Nanobody mutations at the surface of a YybH family protein

The target was a YybH family protein from Rhodobacterales, possibly a single domain of it. The site combined helices, strands and loops, with hydrophobic side chains alongside polar and charged ones.

Target sequence: MKLMTTLATAFLLSPLASFADGHQAELEAELLAFNDRFNAYAEAHDVDGIVSLYGEESLWIAPKTPPAPAPVLARQTFSFLVANEGSISHTVDHLTISDDGTQAVMIGDAIVLVEKAGLDFTGTYLFVLEKEGDTWEIVADMFNQHVEE

Starting nanobody (VHH) sequence: DVQLVESGGGLVQPGGSLRLSCAASGRLFSKYVMGWFRQAPGKAREFVVAITNIGGTLDAVSLEGRFTISRDNAKNTVYLQINSLRPEDTAVYYCASGRYDKSGFPFYEGNYDYWGQGTLVTVSS

The two are predicted to dock like this:
């Protein structure tokens, strides 16, 4: 049967699949580590660290507002959390990497707590990331917040 | 179907103090985040301070603790105490309310469903 010869052809693809799998896994690990740095900066109340994750020309897209410069709005948002003893953390629920490994989309929950004030909400964030040299940076940050039904 | 009416604005001297009031109509006041915003001539409206339904306060970073919010749920009224007034505090001050289930960050105007008409505070130079 001609189906038995297809297994020999699959052997020639295995080394190329290994390279692709290894590169994909490496990029995924880099992006998960990026999220770990975001959460570590947030936990440490390191506003400069968080802002450094945003590209200079990056966009901040909050609900019901036009896009604005993200370095400015990120500093405002995270400085507010620090000043009010709040916290934020991100999960990674979806991660898509471009074929050439230069862009990614990261989507997850953003969990915000300011316990002293009773502010407690969860939203969805969407990062568009670009690889600049050996590092990833946020080029767009869009989010909303979940509402209770 | 909440109406907010600010009062207490006026002309004050530098270094003085002023208390603004925001009277709310309707029965849902105790479930709302209440906020104060201000708009100086020629500038965008900016966040000043908010108070949550449980009485916790949330301040703008830049205001150096000169602005104190309080609420009286029995009277459906929010107060803004402004101390050590400066000429740069000259603005129209707006009261706003947002539903608890829609409250995100208090400095986003889109998180507030109801707005007052504003009250003018003028600090002489």
């Amino acid at each position: 049967m001609k189906l038995m010869t297809t297994l020999a052809t699959a052997f020639l693809l295995s080394p190329l699949a290994s390279f692709a799998d290894g590169h994909q896994a490496e990029l995924e690990a880099e992006l998960l580590a990026f999220n770990d740095r975001f959460n570590a900066y947030a936990e440490a109340h390191d506003v400069d660290g968080i802002v450094s994750l945003y590209g200079e020309e990056s966009l901040w897209i909050a609900p019901k507002t036009p896009p604005a410069p993200a370095p400015v709005l990120a500093r405002q948002t995270f400085s507010f959390l620090v000043a009010n003893e709040g916290s934020i953390s991100h999960t990674v629920d979806h991660l898509t990497i471009s074929d050439d490994g230069t862009q990614a989309v990261m989507i997850g929950d953003a969990i915000v707590l300011v316990e002293k004030a009773g502010l407690d909400f969860t939203g969805t964030y969407l990062f568009v990331l670009e690889k600049e040299g050996d590092t990833w940076e946020i080029v767009a940050d869009m989010f909303n917040q979940h509402v209770e039904e | 179907d909440v109406q907010l009416v600010e009062s207490g604005g006026g002309l004050v001297q530098p270094g003085g103090s002023l208390r603004l009031s925001c009277a709310a109509s309707g029965r849902l006041f105790s479930k709302y985040v209440m906020g104060w915003f201000r708009q100086a001539p020629g500038k965008a409206r900016e966040f000043v301070v908010a108070i949550t339904n449980i009485g916790g306060t949330l301040d703008a970073v830049s205001l150096e603790g000169r602005f104190t919010i309080s609420r009286d749920n029995a009277k459906n009224t929010v107060y803004l105490q402004i101390n050590s007034l400066r000429p740069e505090d000259t603005a129209v001050y707006y009261c706003a309310s947002g539903r608890y289930d829609k409250s995100g960050f208090p400095f986003y105007e889109g998180n507030y469903d109801y707005w007052g008409q504003g009250t003018l505070v003028t600090v002489s130079s």

All structures and binding outcomes described here were computed, not measured. Numbering runs sequentially along each chain and follows no antibody scheme.

In the starting model, the binder's CDR2 loop lay against target residues including F80, N84 and A117, while CDR3 reached W60, T77, F121 and others. Each candidate was made from, and compared with, the best design so far, called the baseline.

The first candidate carried T52Y in CDR2, where threonine rested on the target's A117 and hydrogen-bonded to its backbone. With T52Y, the binder was predicted to hold the target about as firmly, and the baseline stayed. Tyrosine gave up the hydrogen bond but touched L119 as well as A117, so added packing may have offset the loss.

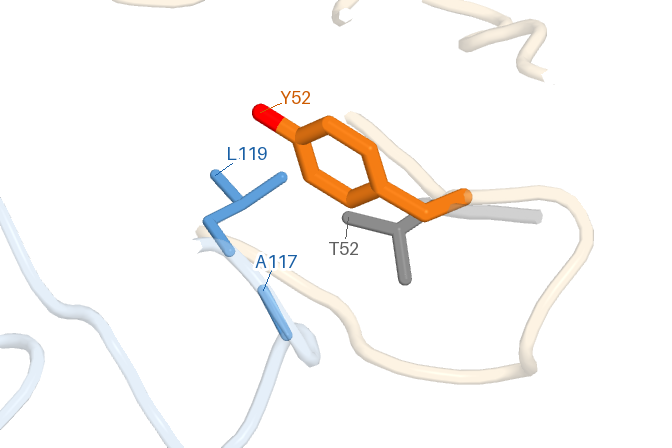
T52Y beside target A117 and L119, with the old side chain gray, the new one orange and target residues blue. Throughout, dashed lines are the polar contacts of just the one model drawn; the discussion ignores those that don't recur across predictions.

F105K changed a CDR3 phenylalanine that sat among the target's T77, F80, L81, V112 and F121. Computationally, this candidate bound far less favorably than the baseline and was dropped. It could not be placed reliably on the target, so its contacts were unknown. A charged lysine was probably a poor substitute for an aromatic ring in such nonpolar surroundings.

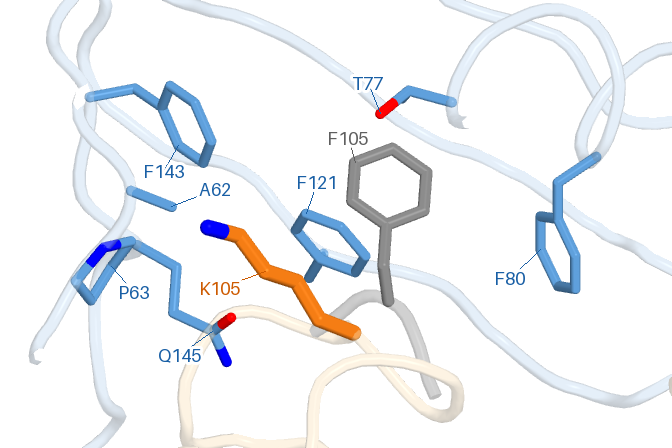
F105K laid onto the earlier design's pose, with target residues including T77, F80, F121 and F143.

F29P replaced a CDR1 phenylalanine that had no consistent contact with the target. With F29P in place, predicted binding improved, and this candidate became the baseline. Proline made no lasting contact either, although the binder's L58 now reached target L119. Proline restricts the backbone and may have influenced loop shape indirectly.

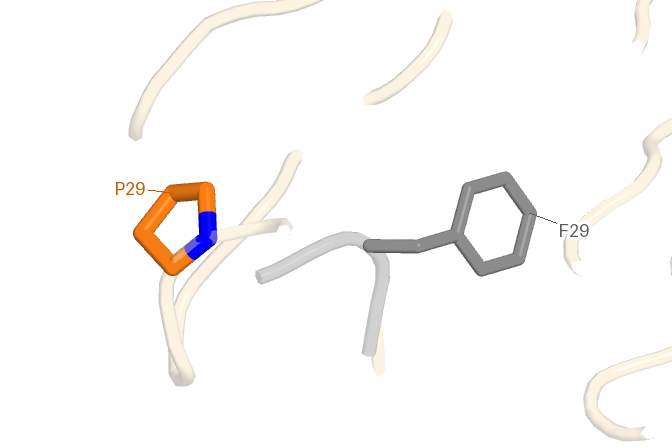
F29P, with the old binder laid onto the new pose and no target residue near enough to draw.

V33I, also in CDR1, enlarged a valine that did not regularly touch the target. With V33I, the binder was expected to hold the target more firmly, and the mutation joined F29P in the baseline. Isoleucine likewise lacked a steady partner, so the contacts did not explain the gain.

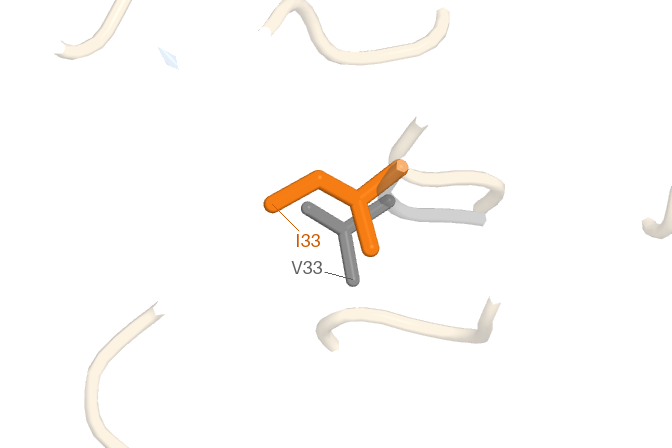
V33I, with no target residue close enough to show.

T52V exchanged the threonine's hydroxyl for a methyl group, at the CDR2 position that bonded to the backbone of target A117. Computed binding was much less favorable than the baseline's, and threonine stayed. Valine lost steady contact with the target, the binder's G56 lost a backbone hydrogen bond to target K116, and its L58 left target N84 and V114. The hydroxyl probably helped seat CDR2, and valine, unlike tyrosine, offered no extra reach in compensation.

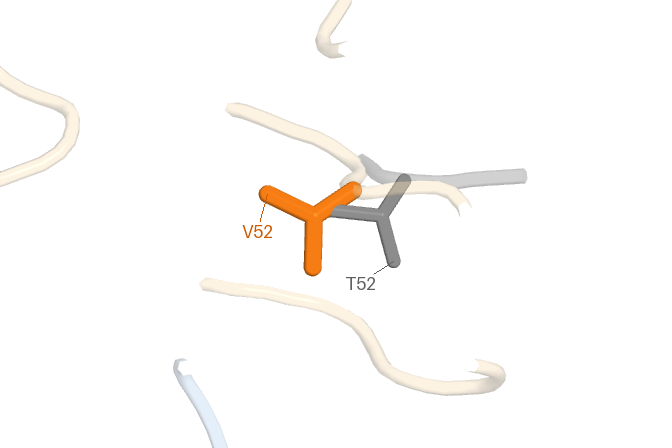
T52V, with the old binder laid onto the new pose and no target residue within drawing range.

D59N/G110S altered two loops. In CDR2, D59 hydrogen-bonded through its backbone to target N84, while in CDR3, G110 only grazed target K64. With both mutations in place, the binder was predicted to bind better, and both were carried forward. N59 kept the backbone bond, and S110 settled against K64. Either that packing or the removal of a negative charge could have helped, but the pair did not separate their effects.

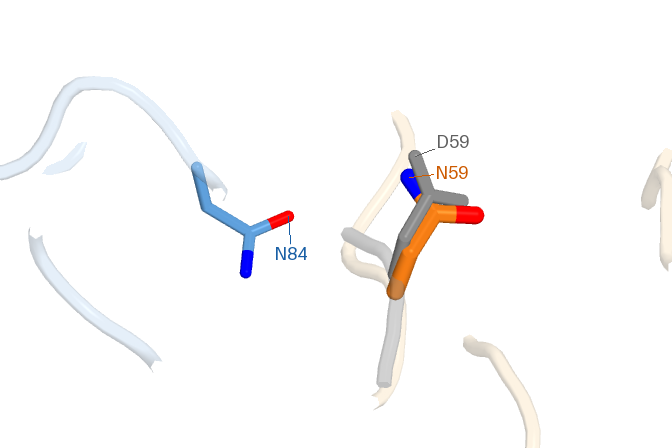
D59N beside target N84.

L58P replaced a CDR2 leucine that spanned the target's F80, N84, V114, A117 and L119. With L58P, the modelled binder held the target far less firmly, and the mutation was discarded. Proline retained only F80 and A117. The binder's I54 also came off A117, although its F107 gained target Q76. Proline probably covered too little of this patch, and its rigid backbone may have disturbed the loop.

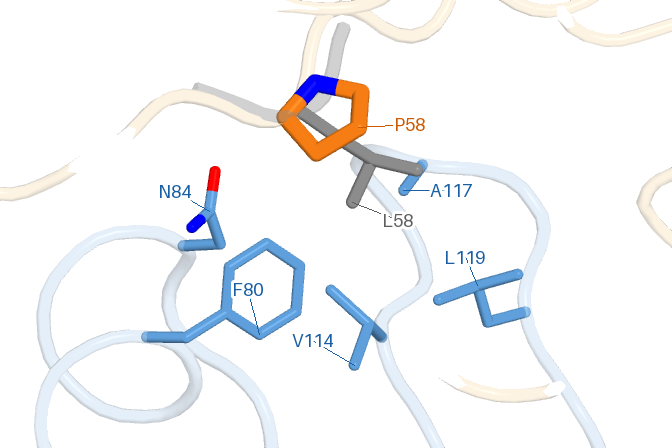
L58P among target F80, N84, V114, A117 and L119.

T57Y changed the adjacent CDR2 threonine, which lightly brushed target N84 and K116. Computationally, the binder carrying T57Y bound less favorably than the baseline, which was retained. Tyrosine made the same glancing contacts, so the larger ring added no real packing, but the contacts gave no clear cause for the decline.

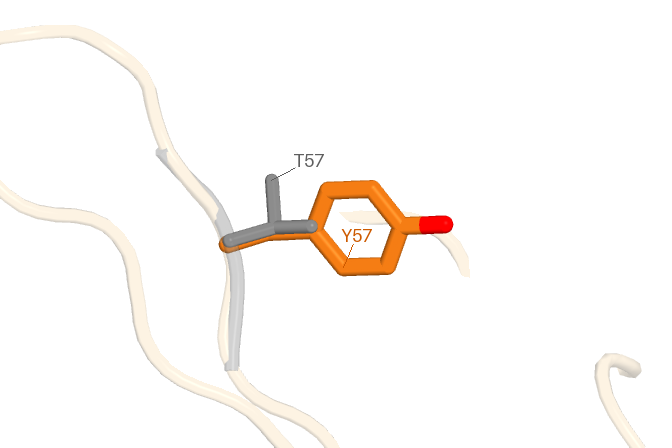
T57Y, with no target residue near enough to draw.

L58N put a polar side chain of similar size where leucine touched target F80, N84, V114, A117 and L119. With L58N in place, the binder was expected to bind far worse, so leucine remained. Asparagine touched only F80. The binder's F107 gained target Q76, but the hydrogen bonds from its T52 to target A117 and its N59 to target N84 disappeared. Together with L58P, this suggested that leucine's hydrophobic bulk helped hold neighboring CDR2 residues in position.

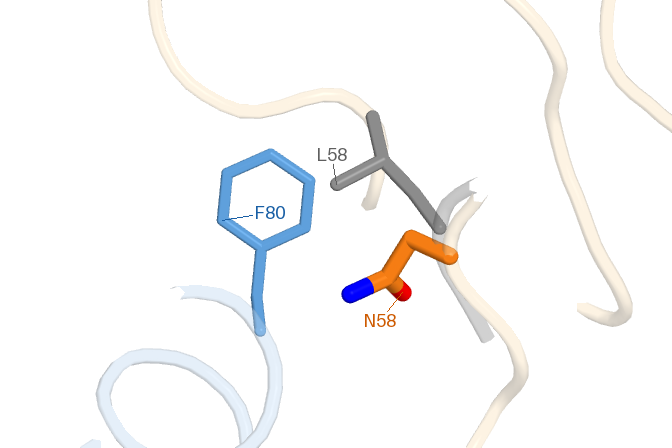
L58N near target F80, with the old binder laid onto the new pose.

F105R introduced arginine where the CDR3 ring met target T77, F80, L81, V112 and F121. With F105R, the predicted hold on the target was far weaker, and the baseline stood. Arginine left all those partners and lay against F143 instead. Elsewhere, the binder's F47 picked up target F80 and its P106 picked up target L119. As with lysine, the likely problem was bringing a charge to a surface suited to a nonpolar ring.

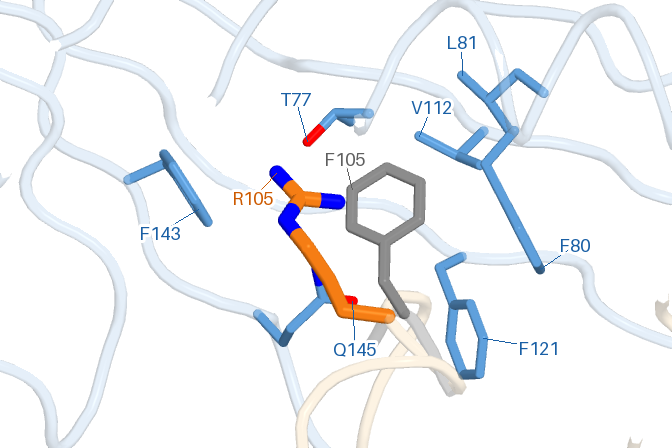
F105R with target T77, F80, L81, V112, F121, F143 and Q145.

N59E placed a negative charge on the CDR2 residue whose backbone bonded to target N84. In the calculations, this candidate bound comparably to the baseline and was not adopted. Glutamate preserved the bond. Because that interaction used the main chain, it could probably accommodate several different side chains.

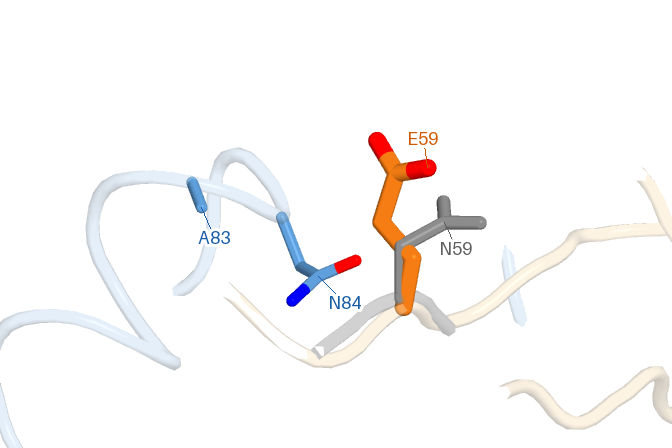
N59E beside target A83 and N84.

G56D/G104T replaced two glycines. G56 in CDR2 shared a backbone-to-backbone hydrogen bond with target K116, and G104 in CDR3 skimmed target F121 and Q145. With the pair in place, predicted binding was much worse, and both glycines stayed. D56 rested on target A117 without the K116 bond, while T104 made only faint contact with L119, F121 and Q145. The binder's T52 and I54 both lost A117, although its V61 gained target A83 and its F107 gained Q76. Glycine permits backbone shapes that other residues resist, so a loop may have been distorted, but neither mutation could be blamed alone.

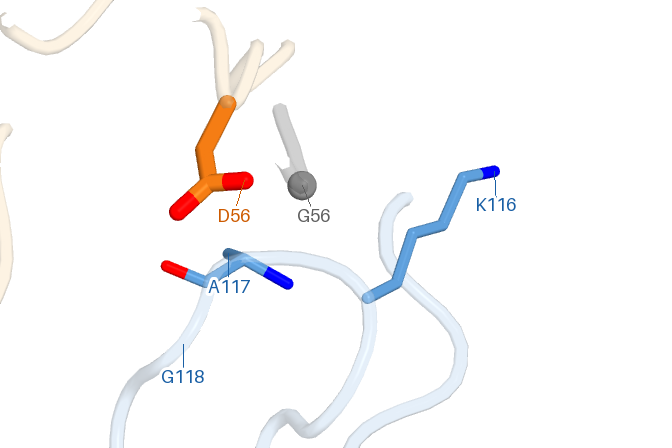
G56D beside target K116, A117 and G118.

Y100L changed a CDR3 tyrosine that lay against target G118 and L119. With Y100L, the binder was predicted to hold the target more firmly, and it became the baseline. Leucine kept both partners, and the binder's N111 gained a hydrogen bond to target Q145, while its L58 lost target L119 and its F105 lost F80. The smaller side chain may have let CDR3 settle more comfortably, even at the cost of some packing elsewhere.

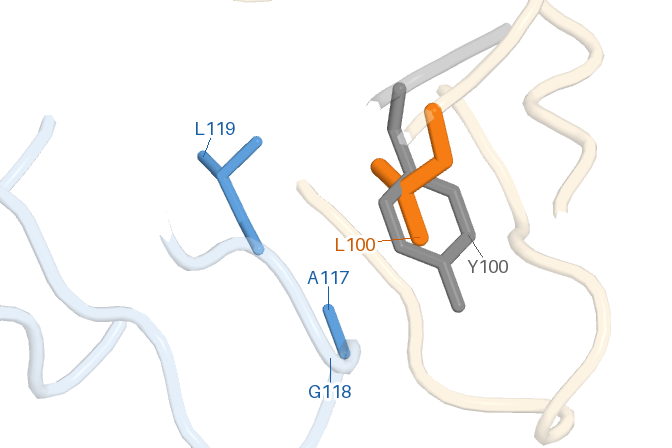
Y100L beside target A117, G118 and L119.

G55D added an acidic side chain at a CDR2 glycine with no persistent target contact. Computed binding was comparable to the baseline's, so glycine was kept. Aspartate found no partner either, and the binder's I54 slipped off target G118. The new charge probably remained in solvent, where it mattered little.

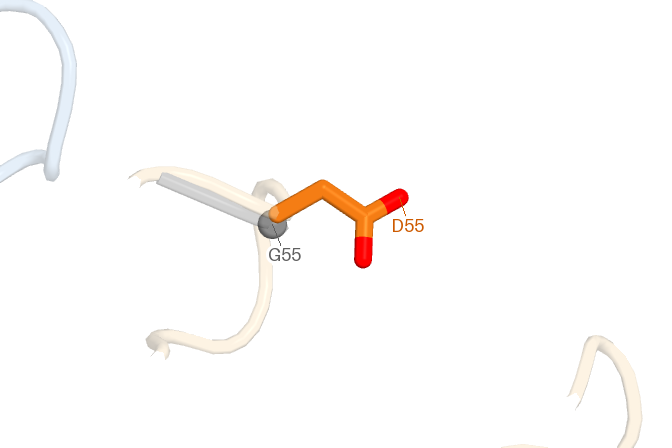
G55D, with no target residue close enough to show.

N59D/L100Y restored two starting residues, at positions where N59 bonded through its backbone to target N84 and L100 touched target G118 and L119. With these reversions in place, the binder was expected to bind worse, and neither was kept. Both positions retained their partners. The binder's L58 regained target L119 and its F105 regained F80, but its I54 left G118 and its N111 lost the bond to Q145. This largely reversed the changes seen with Y100L, so tyrosine may have been enough to cause the decline, leaving the role of position 59 unresolved.

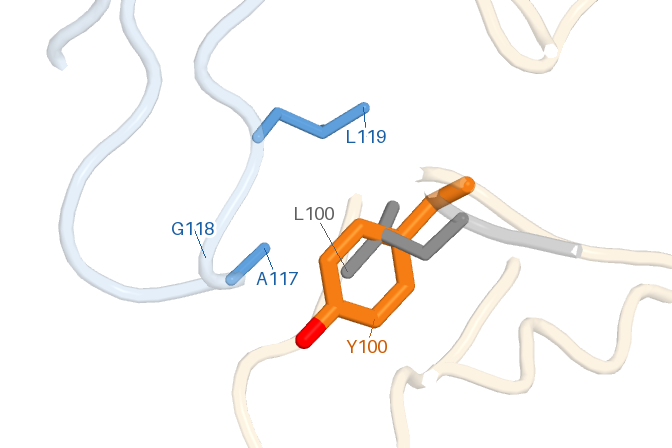
L100Y beside target A117, G118 and L119.

N111F replaced the CDR3 asparagine that hydrogen-bonded to target Q145. With N111F, the modelled binder held the target less firmly, and asparagine stayed. Phenylalanine lost the bond and scarcely reached target L119. The binder's I54, K102 and S110 lost their packing on target G118, V147 and K64, respectively, while its F47 gained F80 and its P106 gained L119. A small polar side chain seemed to suit this spot better, perhaps also by steadying nearby parts of CDR3.

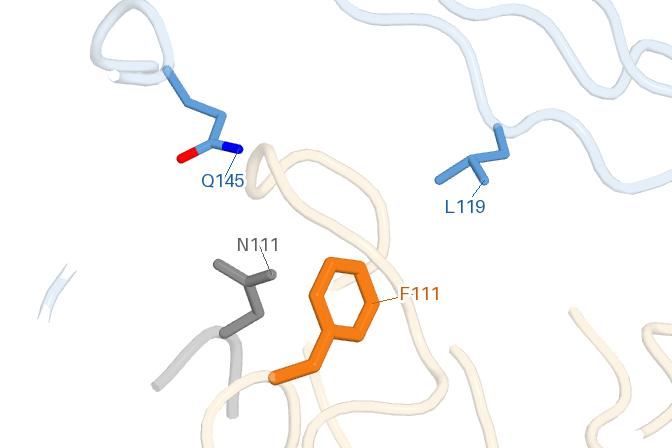
N111F near target L119 and Q145.

S110D changed the CDR3 serine that leaned on target K64. Computationally, the binder carrying S110D bound about as well as the baseline, which was left unchanged. Aspartate still touched K64, and the binder's I54 lost target G118. No salt bridge appeared despite the opposite charges, possibly because water competed for them.

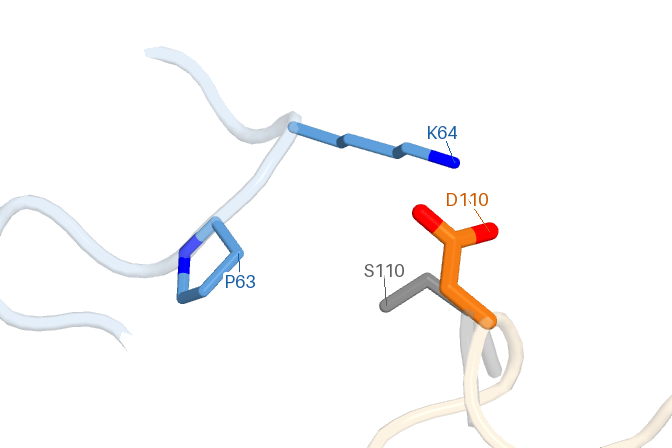
S110D beside target P63 and K64.

The best design overall was the candidate that introduced Y100L, carrying F29P/V33I/D59N/Y100L/G110S in all. It was predicted to bind far better than the starting nanobody, and its interface was modelled with confidence.

Final nanobody sequence: DVQLVESGGGLVQPGGSLRLSCAASGRLPSKYIMGWFRQAPGKAREFVVAITNIGGTLNAVSLEGRFTISRDNAKNTVYLQINSLRPEDTAVYYCASGRLDKSGFPFYESNYDYWGQGTLVTVSS

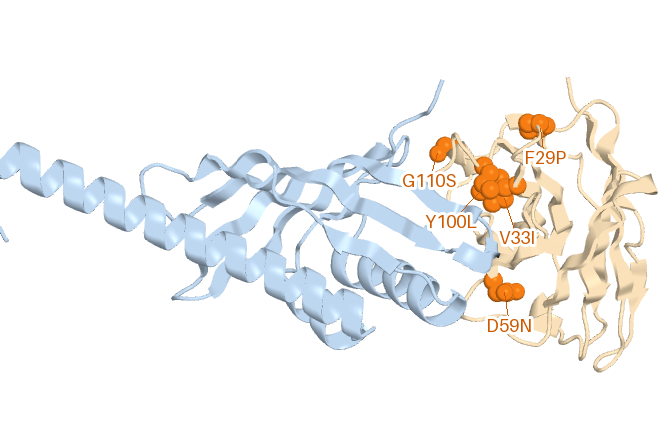
The final complex, with the target pale blue, the binder pale orange and side chains that differ from the start as orange spheres.

For this target, the predictions favored a hydrophobic anchor in each contacting loop: phenylalanine at binder position 105 against target T77, L81, V112 and F121, and leucine at 58 against target F80, V114 and A117. At binder position 100, leucine was preferred to tyrosine against target G118 and L119. The binder's P106 and F107 also covered target F80, and its Y108 bonded to target W60, though these positions were never varied. Away from the interface, proline at 29 and isoleucine at 33 helped for uncertain reasons.

Around the anchors, the predictions favored compact hydrogen-bonding residues: asparagine at binder position 111 for target Q145, and threonine at 52 for the backbone of target A117, with tyrosine a comparable alternative there. The binder tolerated acidic side chains at 55, 59 and 110 without gaining from them. The changes to avoid in the binder were a positive charge at 105, proline or a small polar residue at 58, valine at 52 and the pair G56D/G104T, along with, less severely, aromatic rings at 57 or 111.